An isoleucine, ringed by other aliphatic side chains, marks the middle of a helical surface on CodY, a GTP-sensing transcriptional regulator from Bacilli. CodY is the target here for an 89-residue minibinder. All structures and binding effects described below come from computation, and none has been measured.

Target sequence: MAHLLEKTRKITSILKRSDEQLQEELPYNAITRQLADIIDCNACIVNSKGRLLGYFMRYKTNTDRVEQFFQTKIFPDDYIQGANMIYDTEANLTVDHDLSIFPVESRNDFPDGLTTIAPIHVSGIRLGSLIIWRNDKEFDDEDLILVEIASTVVGIQLLNFQREQY

Starting binder sequence: MMTEEEEEEEREEAMEELEEEYEELKEAIQRKYQAAKDSGKDERKEKILDALKNALGIIYQLLKKLIQKGSVSSSFPTFLFDQLRQLLQ

Backbone model:
């Protein structure tokens, strides 16, 4: 009982901290959460300049690096440069891949970490990336259909927002 | 058997709901597009509404595939269409 309560409190603390960082309403949190819940994975959306636009962590993949991205809302430039070169969905990238969201220090804890990156395109313009990840279980064809739907919805929302922002 | 009959009925109900949501949103987009075109004042809004119409068509076809496979509940299409509907406000 005491060990379960301690684990529950630790998980709640991590989720609460992430929620506090996201209590500033990120515009794409709702669709990110819906997608993550249906597929059963972690998910985030980042624009082409590396700014985090929404995220949801169903599973603790336990990397302080990812939590730092969510706190700062900025992904590293080298990661984003690589992601921006992806024009078709790259599914089930292993932890050895440069674009894996699993950092090298987590490889022993999550050796079977899988990352899927989908481009967000609208009107011939790449506006960002939709990234989903989890440990061990591959993303199947239905998951990729859901990802395409979500990236299409987000793409039109970003196109509308971009025209207002210049 | 009976279970298979219930699954087919659920897919048919989900397809009917999808069709209704799709047609309603498509008509709302067309009304906004025609109003923007008739005013002649906002070519940017016309382009955004045209892109939304095209995106809606893609989303509709993909959702049909998922419903026919039994892969989604009826709440997911409704959620997506509500997100898109907000762009019309």
């Amino acid at each position: 009982m005491a060990h379960l309560l301690e684990k529950t409190r630790k998980i709640t603390s991590i989720l609460k901290r992430s929620d506090e960082q996201l209590q500033e309403e990120l515009p794409y949190n709702a669709i990110t959460r819906q997608l993550a819940d249906i597929i059963d994975c972690n998910a985030c959306i980042v624009n082409s300049k590396g700014r985090l636009l929404g995220y949801f962590m169903r599973y603790k993949t336990n990397t302080d690096r990812v939590e730092q991205f969510f706190q700062t809302k900025i992904f590293p430039d080298d990661y984003i440069q690589g992601a921006n070169m992806i024009y078709d969905t790259e599914a089930n990238l292993t932890v050895d891949h440069d674009l894996s969201i699993f950092p090298v220090e987590s490889r022993n804890d999550f050796p079977d970490g899988l990352t899927t990156i989908a481009p967000i395109h609208v009107s011939g313009i790449r506006l960002g990336s939709l990234i989903i990840w989890r440990n061990d279980k591959e993303f199947d064809d239905e998951d990729l259909i859901l990802v395409e739907i979500a990236s299409t919805v987000v793409g039109i929302q970003l196109l509308n927002f971009q025209r207002e922002q210049y | 058997m009976m279970t298979e009959e219930e699954e087919e009925e659920e897919r048919e109900e989900a397809m009917e709901e999808l069709e209704e949501e799709y047609e309603e949103l498509k008509e709302a987009i067309q009304r906004k597009y025609q109003a923007a075109k008739d005013s002649g004042k906002d070519e940017r809004k016309e382009k955004i509404l045209d892109a939304l119409k095209n995106a809606l068509g893609i989303i509709y076809q993909l959702l049909k595939k998922l419903i026919q496979k039994g892969s989604v509940s009826s709440s997911f299409p409704t959620f997506l269409f509500d997100q898109l509907r907000q762009l019309l406000q």

That isoleucine is the target's I149. Its helix also carries I145, L146, V153 and I156, with the acidic E142 toward one end and the amides Q157 and N160 toward the other. I31, Q34 and I38 lie on a neighbouring helix. All mutations are in the binder, and each mutant is made from, and compared with, the best design so far. The starting design has no reliably modelled position on the target.

## Positions 76 and 80

F76Y+L80S is expected to reduce affinity. Both mutations make helix 3 more polar, adding a hydroxyl to an aromatic ring and replacing leucine with a small serine. That could be costly against a hydrophobic surface, but neither design docks reliably, so contacts cannot confirm it.

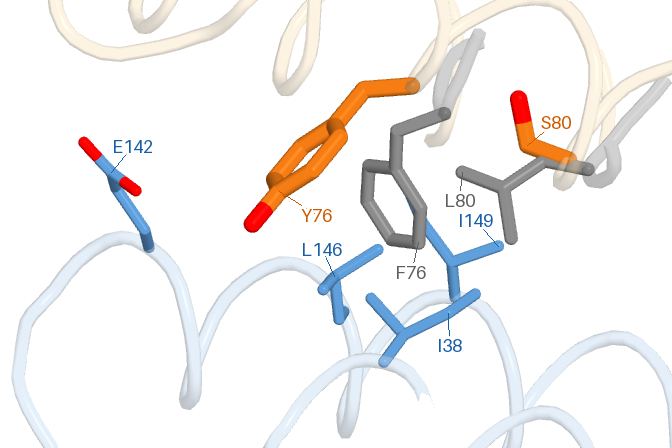
F76Y+L80S near target I38, E142, L146 and I149, with the old binder overlaid on the new pose, old side chains in gray, new ones in orange and target residues in blue. These views use one predicted model apiece and draw its polar contacts as dashes; some don't hold up in repeat predictions, and the text doesn't count them.

## Positions 69 and 76

With K69Q+F76H, predicted binding is weaker. The pair removes a positive charge from helix 2 and puts a more polar ring on helix 3. The binder's placement remains uncertain, and the two effects cannot be separated.

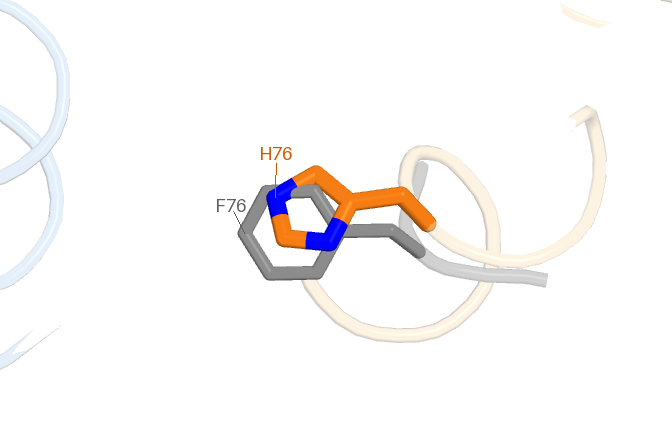
F76H, with the old binder overlaid on the new pose and no target residue near enough to draw.

## Position 63

L63F leaves predicted binding about the same. This helix 2 position stays hydrophobic while gaining a larger, flatter side chain, and the complex is still too poorly defined to assign contacts.

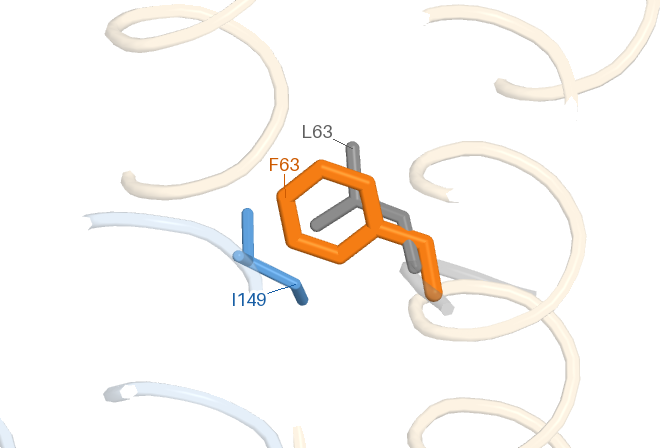
L63F beside target I149.

## Position 59

I59L is expected to reduce affinity. The mutation preserves side-chain volume on helix 2 but moves the branch point away from the backbone. Shape may matter here, although no dependable interface is available to show how.

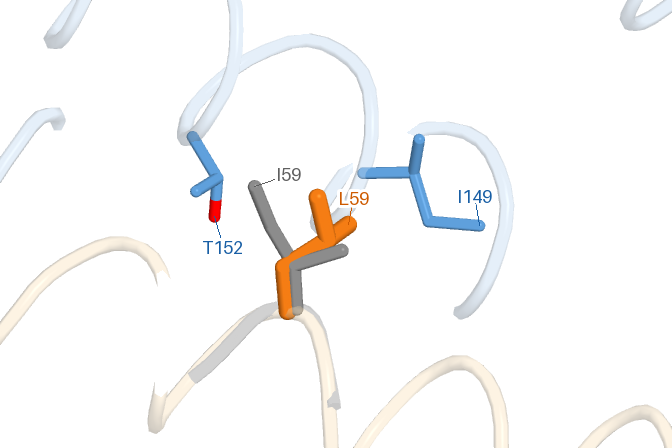
I59L near target I149 and T152, with the old binder overlaid on the new pose.

## Position 71

For S71D, predicted binding is weaker. A neutral hydroxyl in the loop between helices 2 and 3 becomes a carboxylate. Repulsion from the acidic end of the site is possible, but the uncertain docking leaves this a conjecture.

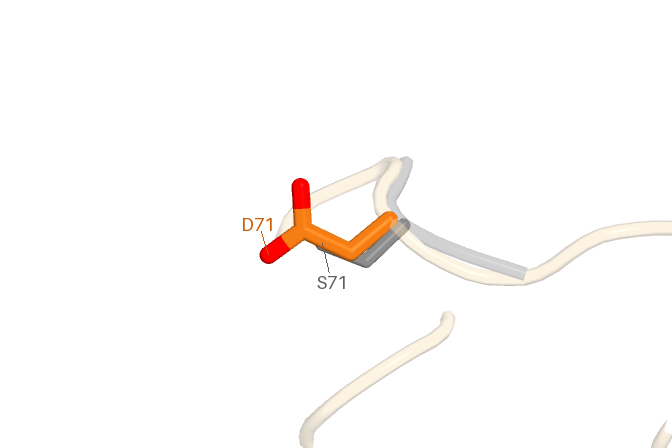
S71D, with the old binder overlaid on the new pose and no target residue within drawing range.

## Position 66

L66F gives weaker predicted binding. It places a bulky ring on helix 2, again without a well-defined complex, so the contacts offer no explanation. The starting sequence remains the best design so far.

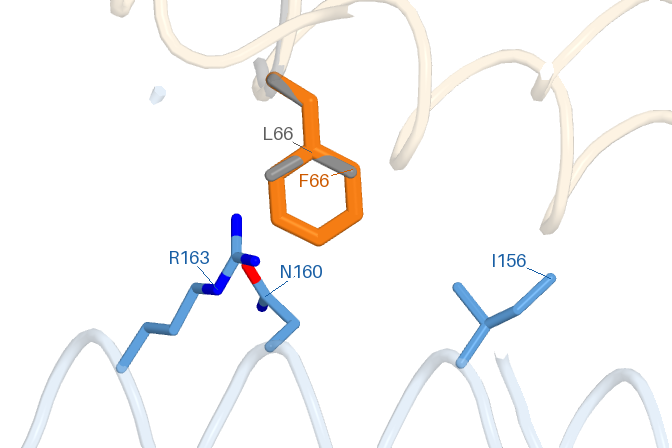
L66F near target I156, N160 and R163, with the old binder overlaid on the new pose.

## Positions 73 and 87

S73P+L87Q is expected to enhance affinity, and the binder now takes up a well-defined position. P73, in the loop, rests against target I38. Q87, on helix 3, lies against target I156 and Q157 and forms a hydrogen bond with N160.

Proline may stiffen the loop while supplying a nonpolar contact, and glutamine can pair with the target's amide as leucine cannot. Their separate contributions are unknown. Both are carried forward in the new best design so far.

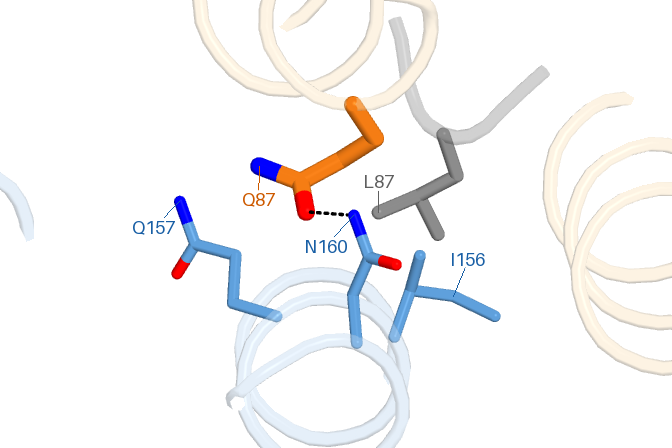
L87Q with target I156, Q157 and N160.

## Position 63 in the P73, Q87 background

L63F makes predicted binding weaker in this background. L63 contacts target I149, whereas the F63 mutant no longer docks reliably. The ring may fit poorly among its present neighbours, and the mutation is not kept.

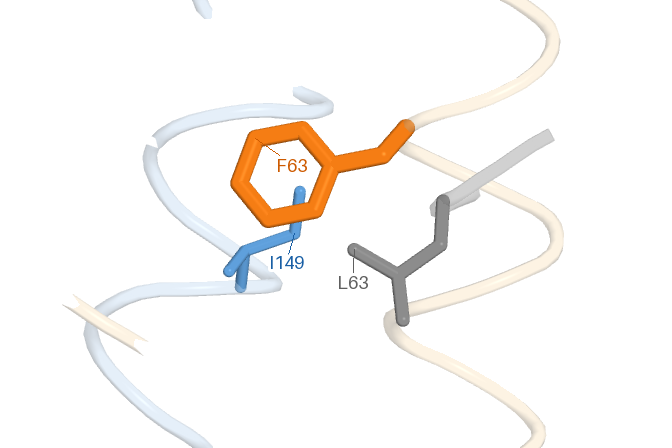
L63F next to target I149.

## Positions 63 and 80

With L63F+L80I, predicted binding is much stronger. Both old leucines contact target I149. F63 preserves that contact, while I80 on helix 3 reaches both I149 and V153. Elsewhere, binder K65 gains a contact with target I145, and binder L84 loses one with V153.

Since L63F alone is unfavorable in the same background, the gain depends on L80I. Isoleucine's different branching may let the ring fit beside it over I149. However, L80I is not tested alone, so the contribution of F63 remains open. Both mutations join the best design so far.

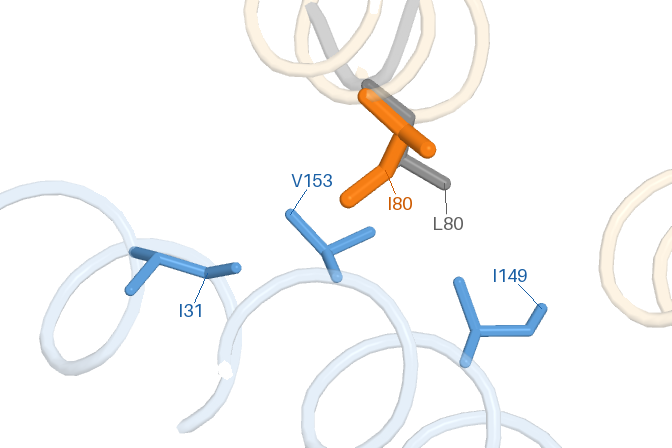
L80I with target I31, I149 and V153.

## Position 48

I48R is expected to enhance affinity and is carried forward. On helix 2, I48 touches target L159, while R48 lies against N160 instead. A long side chain with a charged tip plausibly suits this polar edge of the site better. Target E164 is nearby and could add electrostatic attraction, though no salt bridge is identified.

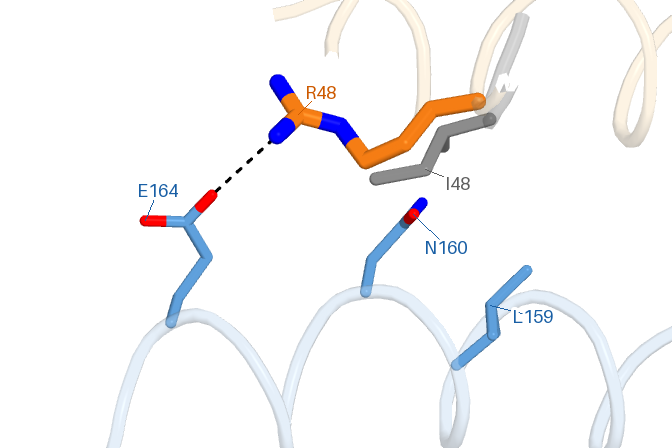
I48R with target L159, N160 and E164.

## Positions 62 and 71

Predicted binding is essentially unchanged by L62A+S71A. L62 on helix 2 spans target I145, E148 and I149, whereas A62 retains only I149. In the loop, the hydrogen bond from S71 to target E142 gives way to a simple contact from A71. Binder I58 newly touches target E148, which may offset some of the loss. Neither mutation is adopted.

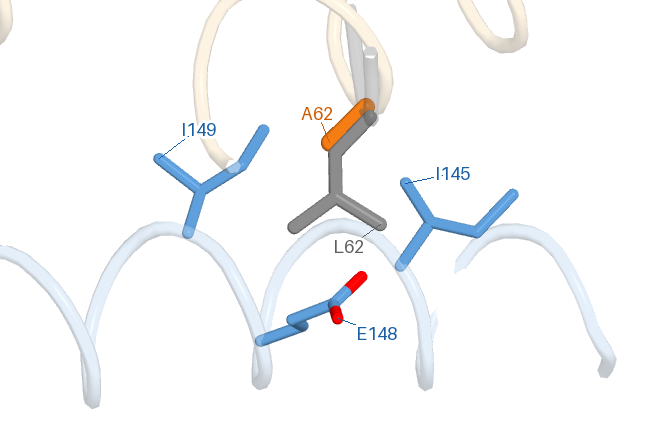
L62A with target I145, E148 and I149.

## Positions 71 and 80

S71A+I80L is expected to reduce affinity sharply. The hydrogen bond to target E142 disappears, and A71 makes no lasting contact with the target. L80 keeps the contacts of I80 with target I149 and V153 and even adds I31, so touching more residues does not ensure a better fit.

S71A is tolerated alongside L62A, which points to I80L as the likelier cause, especially as it restores the unfavorable F63 and L80 pairing. This mutant does not isolate it, however. S71 and I80 stay.

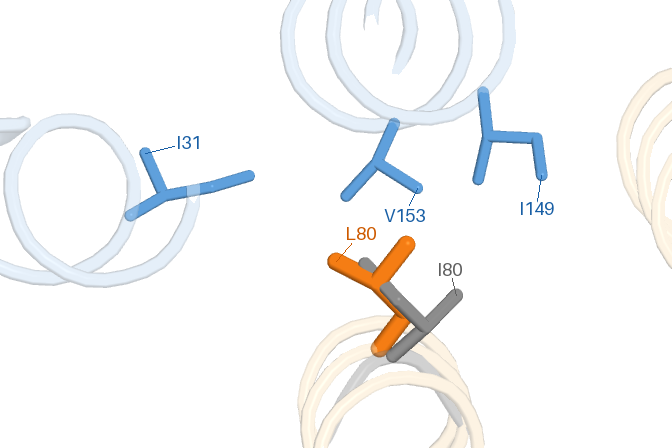
I80L with target I31, I149 and V153.

## Position 69

K69A has little effect on predicted binding. K69 on helix 2 contacts target E142 and I145, while A69 touches only E142. Despite the acidic surroundings, the lysine's charge and length appear to contribute little. The best design so far keeps K69.

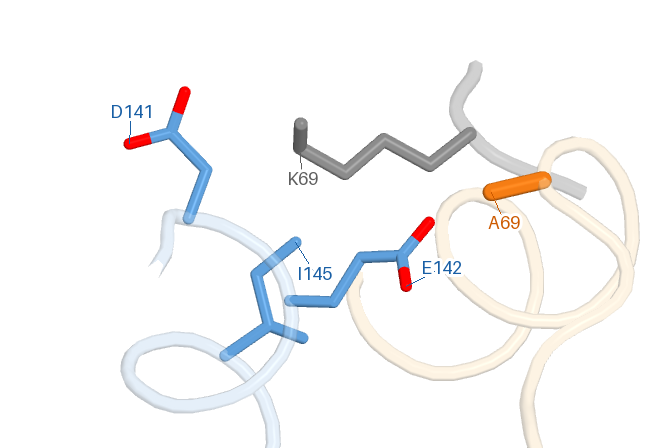
K69A with target D141, E142 and I145.

## Positions 52 and 69

For L52N+K69T, predicted binding is weaker. L52 on helix 2 only grazes target I156, whereas N52 forms a hydrogen bond with N160. T69 forms one with target E142 but gives up the lysine's contact with I145.

The wider interface also shifts. Binder I59 and L84 gain target V153, and I80 trades I149 for I31. Q87 loses both its contact with I156 and its hydrogen bond to N160. N52 may compete with Q87 for N160, so that new polar bonds come at the expense of established contacts. The pair is not retained.

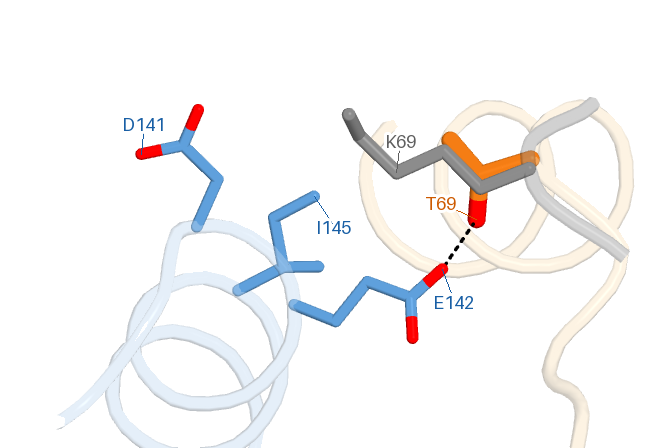
K69T with target D141, E142 and I145.

## Positions 51 and 66

A51I+L66V makes predicted binding much weaker. Both positions are on helix 2. A51 lightly brushes target V122, S123, I156 and L159, whereas I51 presses against L159 alone. L66 contacts target E142, I145 and L146, and the shorter V66 no longer reaches L146.

Isoleucine may crowd a close approach while valine leaves a gap, and both favor helices less than the residues they replace. Either mutation could dominate, and neither is kept.

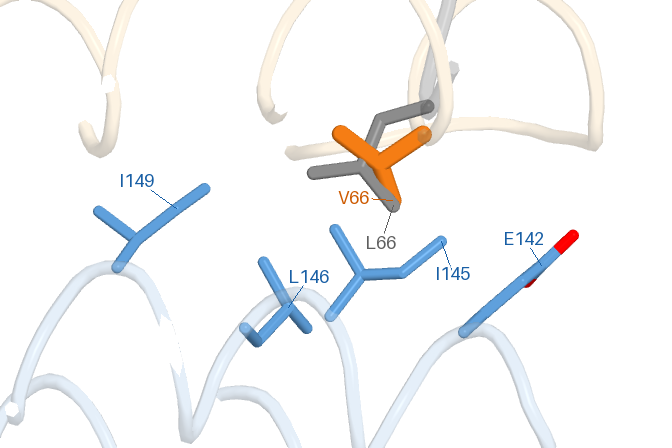
L66V with target E142, I145, L146 and I149.

## The resulting design

The best design overall carries I48R+L63F+S73P+L80I+L87Q. Its predicted binding is much stronger than that of the starting design, and its interface is modelled with confidence.

Final binder sequence: MMTEEEEEEEREEAMEELEEEYEELKEAIQRKYQAAKDSGKDERKEKRLDALKNALGIIYQLFKKLIQKGSVPSSFPTFIFDQLRQQLQ

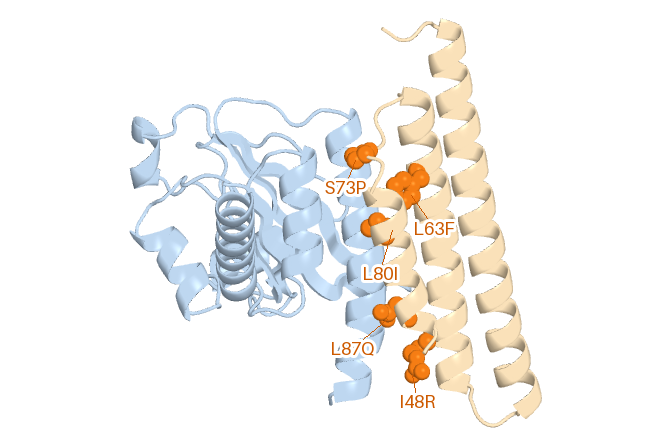
The whole final complex, with the target in pale blue, the binder in pale orange and side chains that differ from the start as orange spheres.

The predictions favor a closely fitted hydrophobic core around target I149, supplied by binder I59, L62, F63 and I80. Binder A55 meets I156, L66 covers I145 and L146, and P73, F76 and F79 cover the neighbouring helix from A30 to I38. Shape appears especially important at 63 and 80, where phenylalanine is favored only together with isoleucine.

At the edges, the predictions favor polar side chains: R48 and Q87 at target N160, Q83 bonding to Q157, and S71 bonding to E142. Positions 62, 69 and 71 can accept alanine in some backgrounds. The changes to avoid are leucine at 80 beside F63 and, more tentatively, polar replacements at 76 or 80, leucine at 59, aspartate at 71, added bulk at 51, a change of size at 66, and new hydrogen bonds that displace Q87.